Substitutions in a minibinder against a Myb-like domain-containing protein

The binder covers a mostly helical surface on a Myb-like domain-containing protein from Aphanomyces invadans, where valine, methionine and leucine side chains lie among acidic groups and a lysine. The target sequence may represent just one domain of the protein.

Target: MSEQDEAIRRKKTAFRFSVSADIDLLKEVVMIAPFEAAYGQTGAGWEGICEHMRVSHGDTLTTASCRKRFDDLYSAFKKATLKALRASGTEEEYQERDQLLQGISDMVL

Starting binder, 93 residues: MSFLYDIALRIYLEFKRLARQEAASPRELRAALRRVRRAFERLQRLVEAMAERGPISEDEAEDIGEAIDRYYRELSRLVDELERRRRRRRRRR

The binder's first two helices form the interface. Each trial alters the running best, initially the starting design, and is compared with it. All structures and effects described here come from computational prediction, and none is measured.

1. What does A67L+L82G do, given that neither Ala67 nor Leu82, both in the binder's third helix, keeps a steady contact with the target? Prediction: The pair is expected to boost binding and is carried forward in the new running best. Leu67 and Gly82 make no lasting target contact either, so the contacts do not explain the gain, and neither substitution can be credited alone.

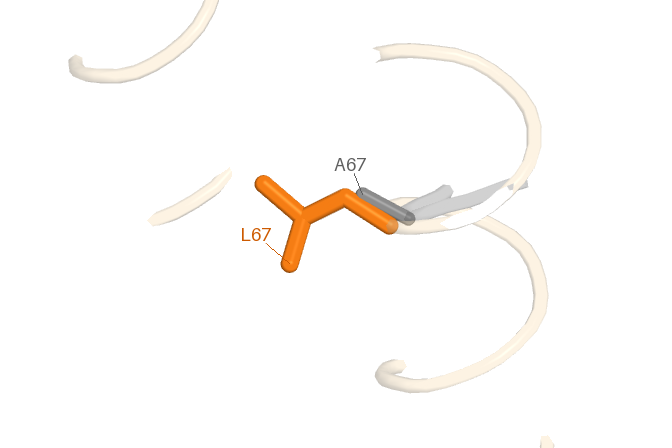
Close-up of A67L, with the old side chain gray and the new one orange; target residues, blue in the close-ups, are too distant to appear here. Dashes in these pictures mark polar contacts in a single prediction; the text counts only contacts that most of the models share.

2. Arg53, in the binder's second helix, hydrogen-bonds to target Gln99, rests against Gln102 and forms a salt bridge with Asp106. What follows from R53G? Prediction: This substitution is modelled to diminish binding. Gly53 keeps none of these contacts, and binder Asp6 stops packing against target Lys27. The likely cost is the loss of a long, positive side chain that reaches several polar partners at once.

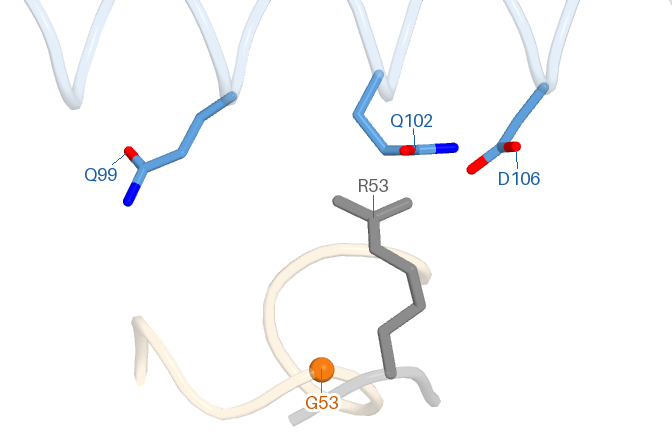
R53G, shown with target Gln99, Gln102 and Asp106.

3. Binder Arg42, also in the second helix, hydrogen-bonds to the backbone of target Val30 and Met31, lies against Ala33, Glu36 and Met107, and forms a salt bridge with Glu36. How does R42Y fare? Prediction: It is expected to diminish binding greatly. The binder adopts a different pose, in which Tyr42 touches only target Met107. A neutral ring probably cannot reproduce arginine's combination of charge and backbone hydrogen bonds.

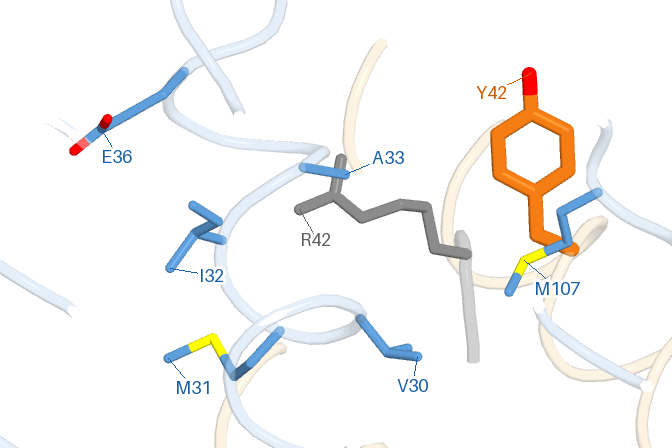
R42Y among target Val30, Met31, Ala33, Glu36 and Met107.

4. What if R42M puts a flexible, nonpolar chain where binder Arg42 meets the target's backbone and Glu36? Prediction: Computed binding is sharply diminished. The binder cannot be placed reliably, so no new contacts can be described. Methionine offers length without charge or a side-chain hydrogen-bond donor, which suggests that arginine's polar tip matters.

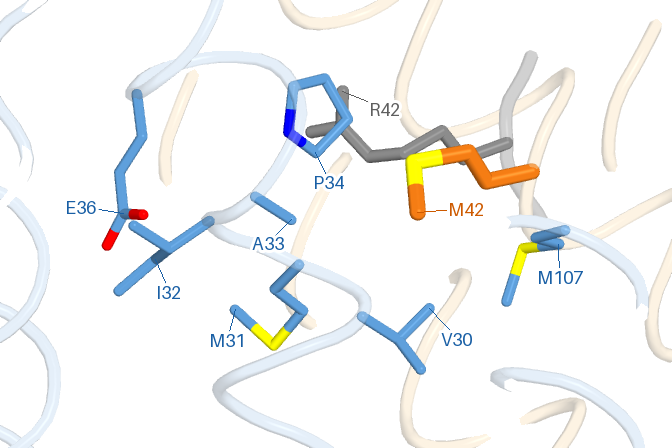
R42M with nearby target residues, including Val30, Met31, Pro34 and Glu36.

5. Ile7, in the binder's first helix, nestles against target Lys27 and Val30. What is the effect of I7Y? Prediction: Tyrosine is expected to diminish binding severely. No dependable arrangement of the complex emerges. One plausible reading is that a large ring with a polar hydroxyl does not fit the space occupied by isoleucine.

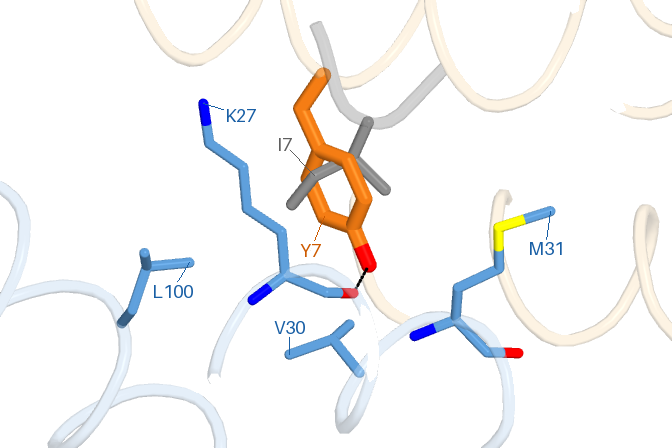
I7Y beside target Lys27, Val30, Met31 and Leu100.

6. In the binder's second helix, Arg45 pairs with the charge of target Glu36, while Leu46 sits over target Gly103. What comes of R45Y+L46M? Prediction: Together they are modelled to diminish binding. Tyr45 lies against target Asp106 and Met107, and Met46 against target Val30, Gly103 and Met107. The salt bridge disappears, as does the packing of binder Arg10 with target Lys27 and binder Met50 with target Gln99. The added contacts apparently fail to repay these losses, though each substitution's share is unknown.

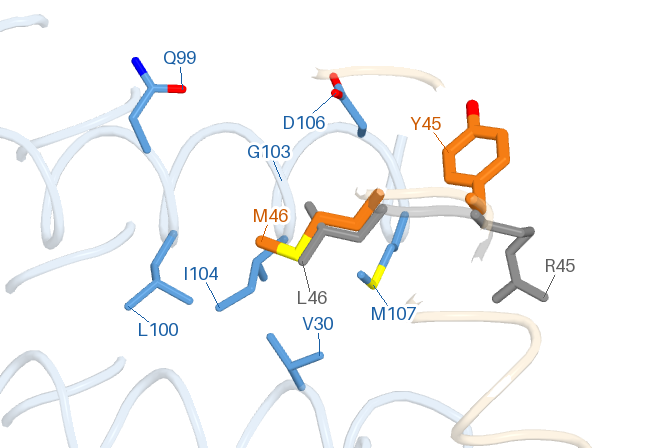
R45Y+L46M with target residues including Val30, Gly103, Asp106 and Met107.

7. How does F3I affect the binder's first helix, where Phe3 leans on target Glu96, Gln99 and Leu100? Prediction: Modelled binding is about the same, and the running best keeps phenylalanine. Ile3 retains target Glu96 and Leu100 and trades Gln99 for Lys27, while binder Leu46 gains contact with target Val30. This spot seems to accept either hydrophobic shape.

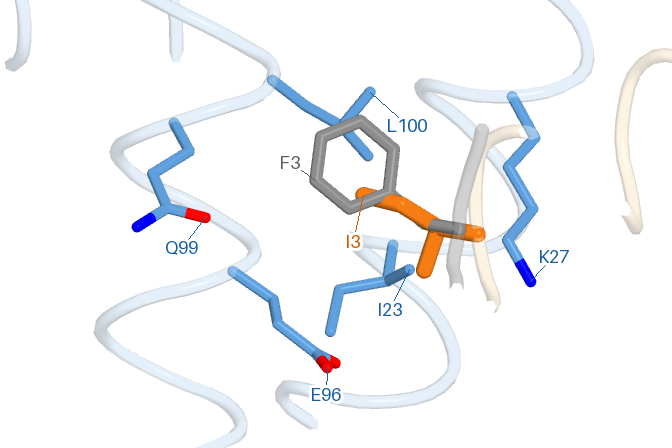
F3I alongside target Ile23, Lys27, Glu96, Gln99 and Leu100.

8. In the binder's first helix, Asp6 lies against target Lys27 and forms a salt bridge with it, and Ile11 touches target Met31. What happens with D6S+I11V? Prediction: The pair is expected to diminish binding strongly. Ser6 offers target Lys27 a hydrogen bond, Val11 still touches target Met31, and binder Arg10 loses contact with that lysine. The missing charge pair may be responsible, but the smaller valine could contribute.

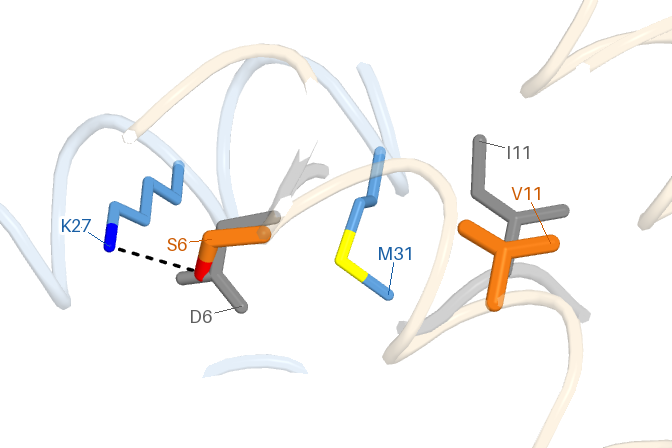
D6S+I11V, drawn with target Lys27 and Met31.

9. What does R45L do in place of binder Arg45, the salt-bridge partner of target Glu36? Prediction: Leucine diminishes predicted binding. It finds no steady partner on the target. Because this substitution comes alone, it supports the inference that the charge pair is useful.

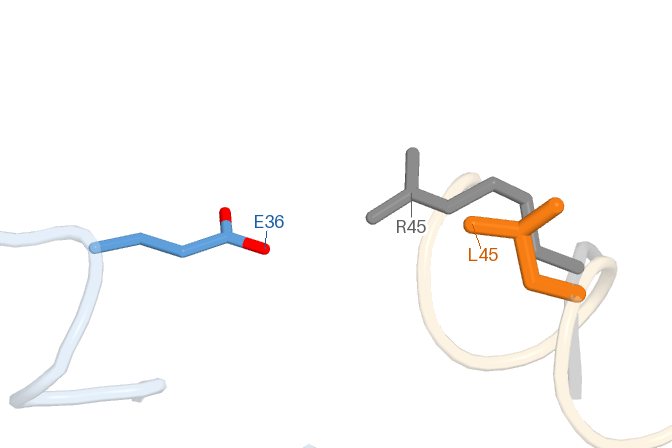
R45L and target Glu36.

10. Binder Ile7 contacts target Lys27 and Val30. One helical turn along, binder Arg10 forms salt bridges with target Asp24 and Glu28 while lying against the like-charged Lys27. How does I7L+R10E turn out? Prediction: It is modelled to diminish binding by a wide margin. Leu7 keeps the same partners, but Glu10 loses both bridges and sits near the negative target Glu28. Binder Ala39 gains contact with target Met31, and binder Asp6 no longer packs against target Lys27. Charge reversal is the likelier cause, although it is not tested alone.

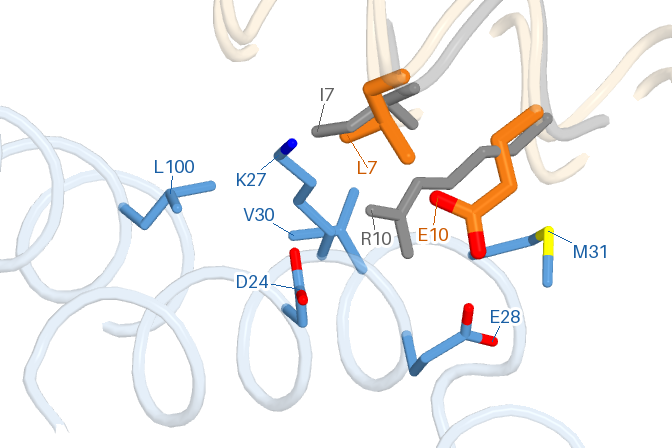
I7L+R10E with target residues including Asp24, Lys27, Glu28 and Val30.

11. Binder Arg42 engages the target's backbone and Glu36, and binder Arg53 reaches target Gln99, Gln102 and Asp106. What results from R42I+R53Q? Prediction: Expected binding is greatly diminished. The binder's placement is too uncertain to assign contacts. Removing two positive partners of target acids is a plausible cause, consistent with earlier trials at both positions, but the two effects cannot be separated.

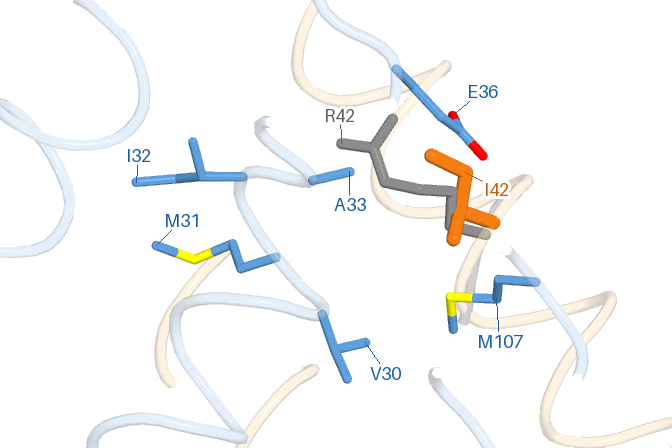
R42I, overlaid on the earlier design's pose, with target Val30, Met31, Ala33, Glu36 and Met107.

12. What happens when D6N replaces binder Asp6, which pairs with target Lys27, by a neutral residue of similar size? Prediction: The substitution is expected to diminish binding sharply. Asn6 makes a hydrogen bond in place of the salt bridge, and binder Arg10 shifts its packing from target Lys27 to Met31. With shape nearly preserved, the result points to a role for the negative charge.

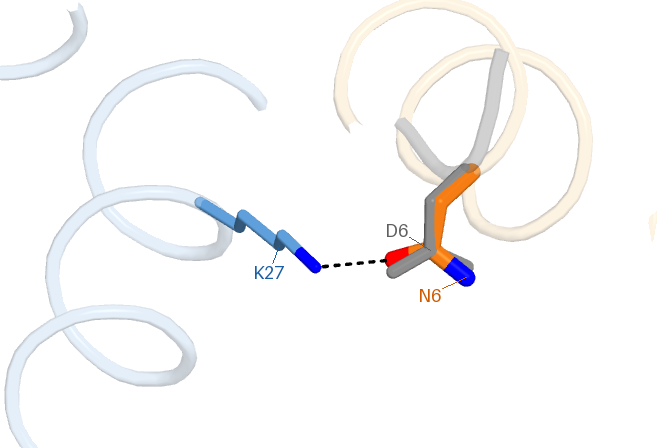
D6N next to target Lys27.

13. Binder Asp6 pairs with target Lys27, and Pro55, in a binder loop, rests on target Gln99. What does D6E+P55E bring? Prediction: Modelled binding is heavily diminished. Glu6 preserves the salt bridge, while Glu55 only grazes target Gln99. Binder Arg10 moves from target Lys27 to Met31 and loses its bridge to Asp24. The longer acid may disturb this charged network, or the loop may depend on proline.

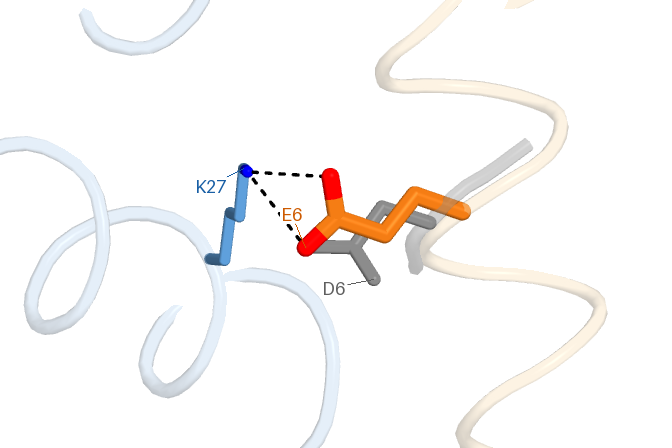
D6E next to target Lys27.

14. What is the effect of R45D, which reverses the charge that binder Arg45 presents to target Glu36? Prediction: Aspartate is expected to diminish binding greatly. No trustworthy pose is found. Repulsion between the two acids would explain why it fares worse than neutral leucine at this position.

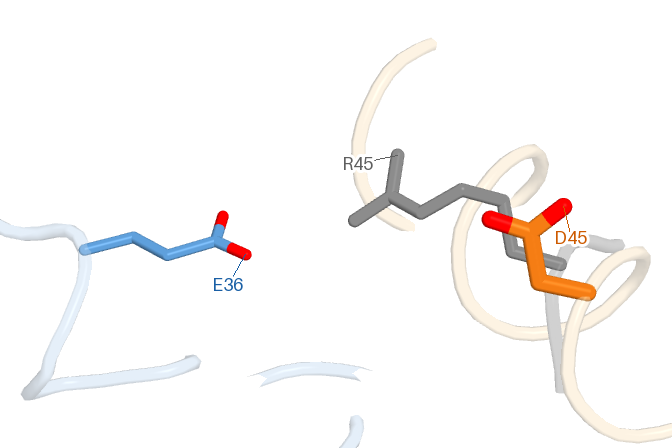
R45D and target Glu36.

15. In the running best, Glu14 of the first helix only brushes target His52. How does E14R fare? Prediction: This substitution is modelled to boost binding and is carried forward in the running best. Arg14 forms a salt bridge with target Glu28, lies against Met31 and His52, and hydrogen-bonds to His52. Binder Arg10 also gains contact with target Met31, while binder Asp6 loses packing against target Lys27 but keeps its salt bridge. Arginine probably helps by complementing a nearby acid while its long chain covers the methionine.

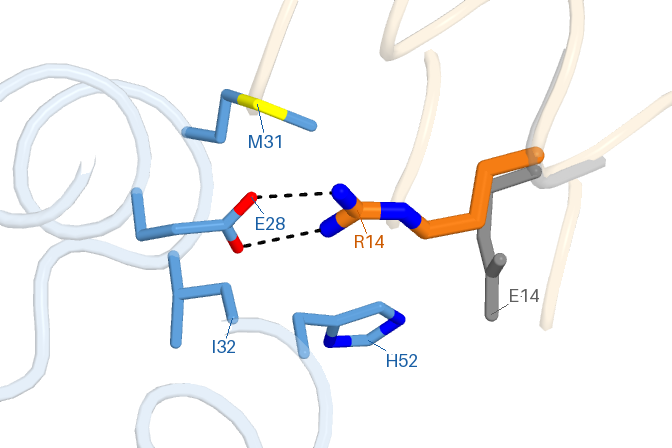
E14R among target Glu28, Met31, Ile32 and His52.

16. Binder Arg42 still bonds to the backbone of target Val30 and Met31, pairs with Glu36, and touches Ala33 and Met107. What follows from R42K? Prediction: Lysine is expected to diminish binding. It keeps the contacts with target Ala33 and Met107 but loses the hydrogen bonds and the salt bridge. Positive charge alone seems insufficient, perhaps because arginine's broad guanidinium group can donate hydrogen bonds to several partners at once.

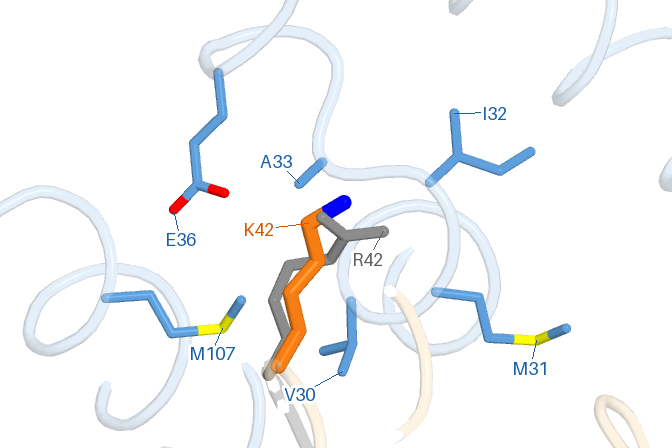
R42K among target Val30, Met31, Ala33, Glu36 and Met107.

17. Gln44 lies in the binder's second helix without a lasting target contact. What does Q44D do? Prediction: Computed binding is essentially unchanged, and the substitution is not kept. Asp44 also has no steady partner, which probably explains why an acid is tolerated here but not at neighbouring position 45.

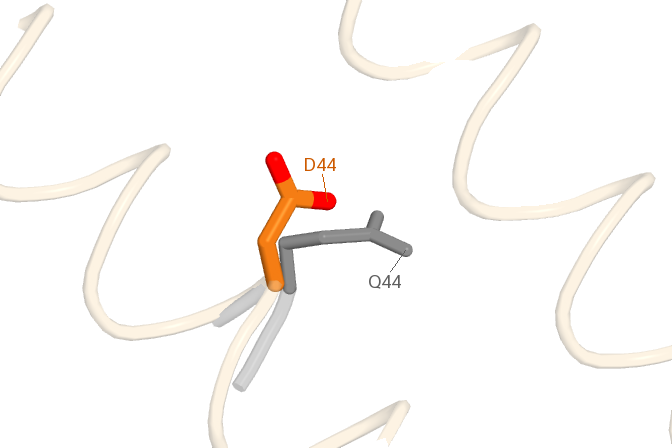
Q44D, with no target residue near enough to be drawn.

18. Ala49, in the binder's second helix, makes only glancing contact with target Asp106. What comes of A49R? Prediction: Modelled binding stays about level, so the running best keeps alanine. Arg49 lies against target Asp106 without forming a salt bridge. Binder Arg42 adds packing with target Glu36, and binder Leu46 with target Met107. These extra contacts bring no evident benefit.

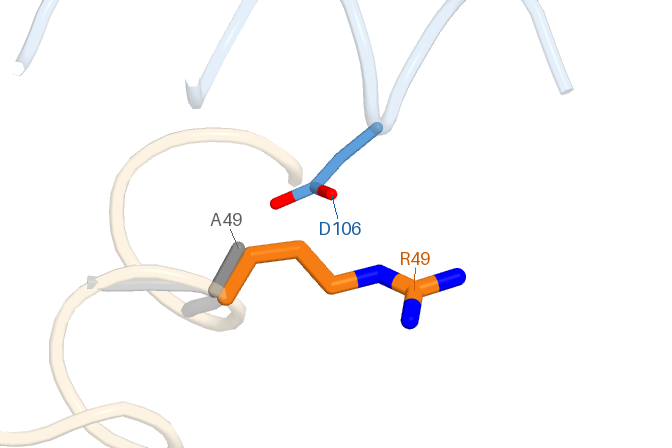
A49R beside target Asp106.

The best design overall carries E14R+A67L+L82G. It is predicted to bind better than the starting design, and its interface is modelled with confidence.

Final binder: MSFLYDIALRIYLRFKRLARQEAASPRELRAALRRVRRAFERLQRLVEAMAERGPISEDEAEDIGELIDRYYRELSRLVDEGERRRRRRRRRR

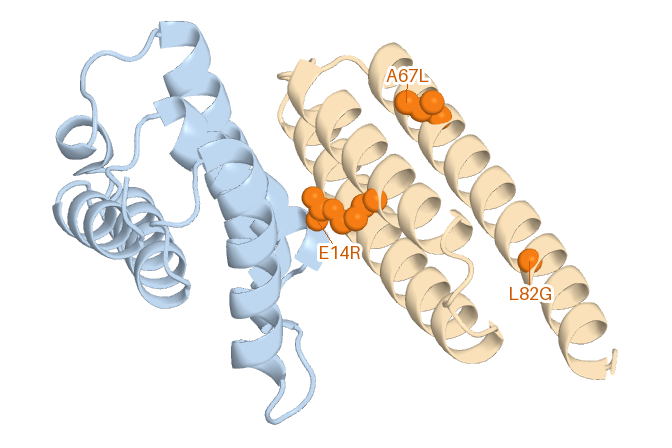
The whole final complex, with the target pale blue, the binder pale orange and the side chains that differ from the start as orange spheres.

The predictions favor a binder that covers the target's Val30 and Met31 and matches the charges around them. On the binder's second helix, they favor arginine at 42 for the target's backbone and Glu36, at 45 for Glu36, and at 53 for Gln99 and Asp106. On the first helix, they favor arginine at 14 for target Glu28 and His52, and aspartate at 6 for target Lys27. Binder Arg10 also appears well matched to target Asp24 and Glu28, though it is only replaced as part of a pair.

Nonpolar binder residues complete the modelled interface: Ile7, Ile11, Ala39 and Leu46 around target Val30 and Met31, Met50 against target Gln99, and either phenylalanine or isoleucine at 3 near target Leu100. The predictions argue against a bulky tyrosine at binder position 7, acids at 10 or 45, neutralizing Asp6, and giving up Arg42, even for lysine.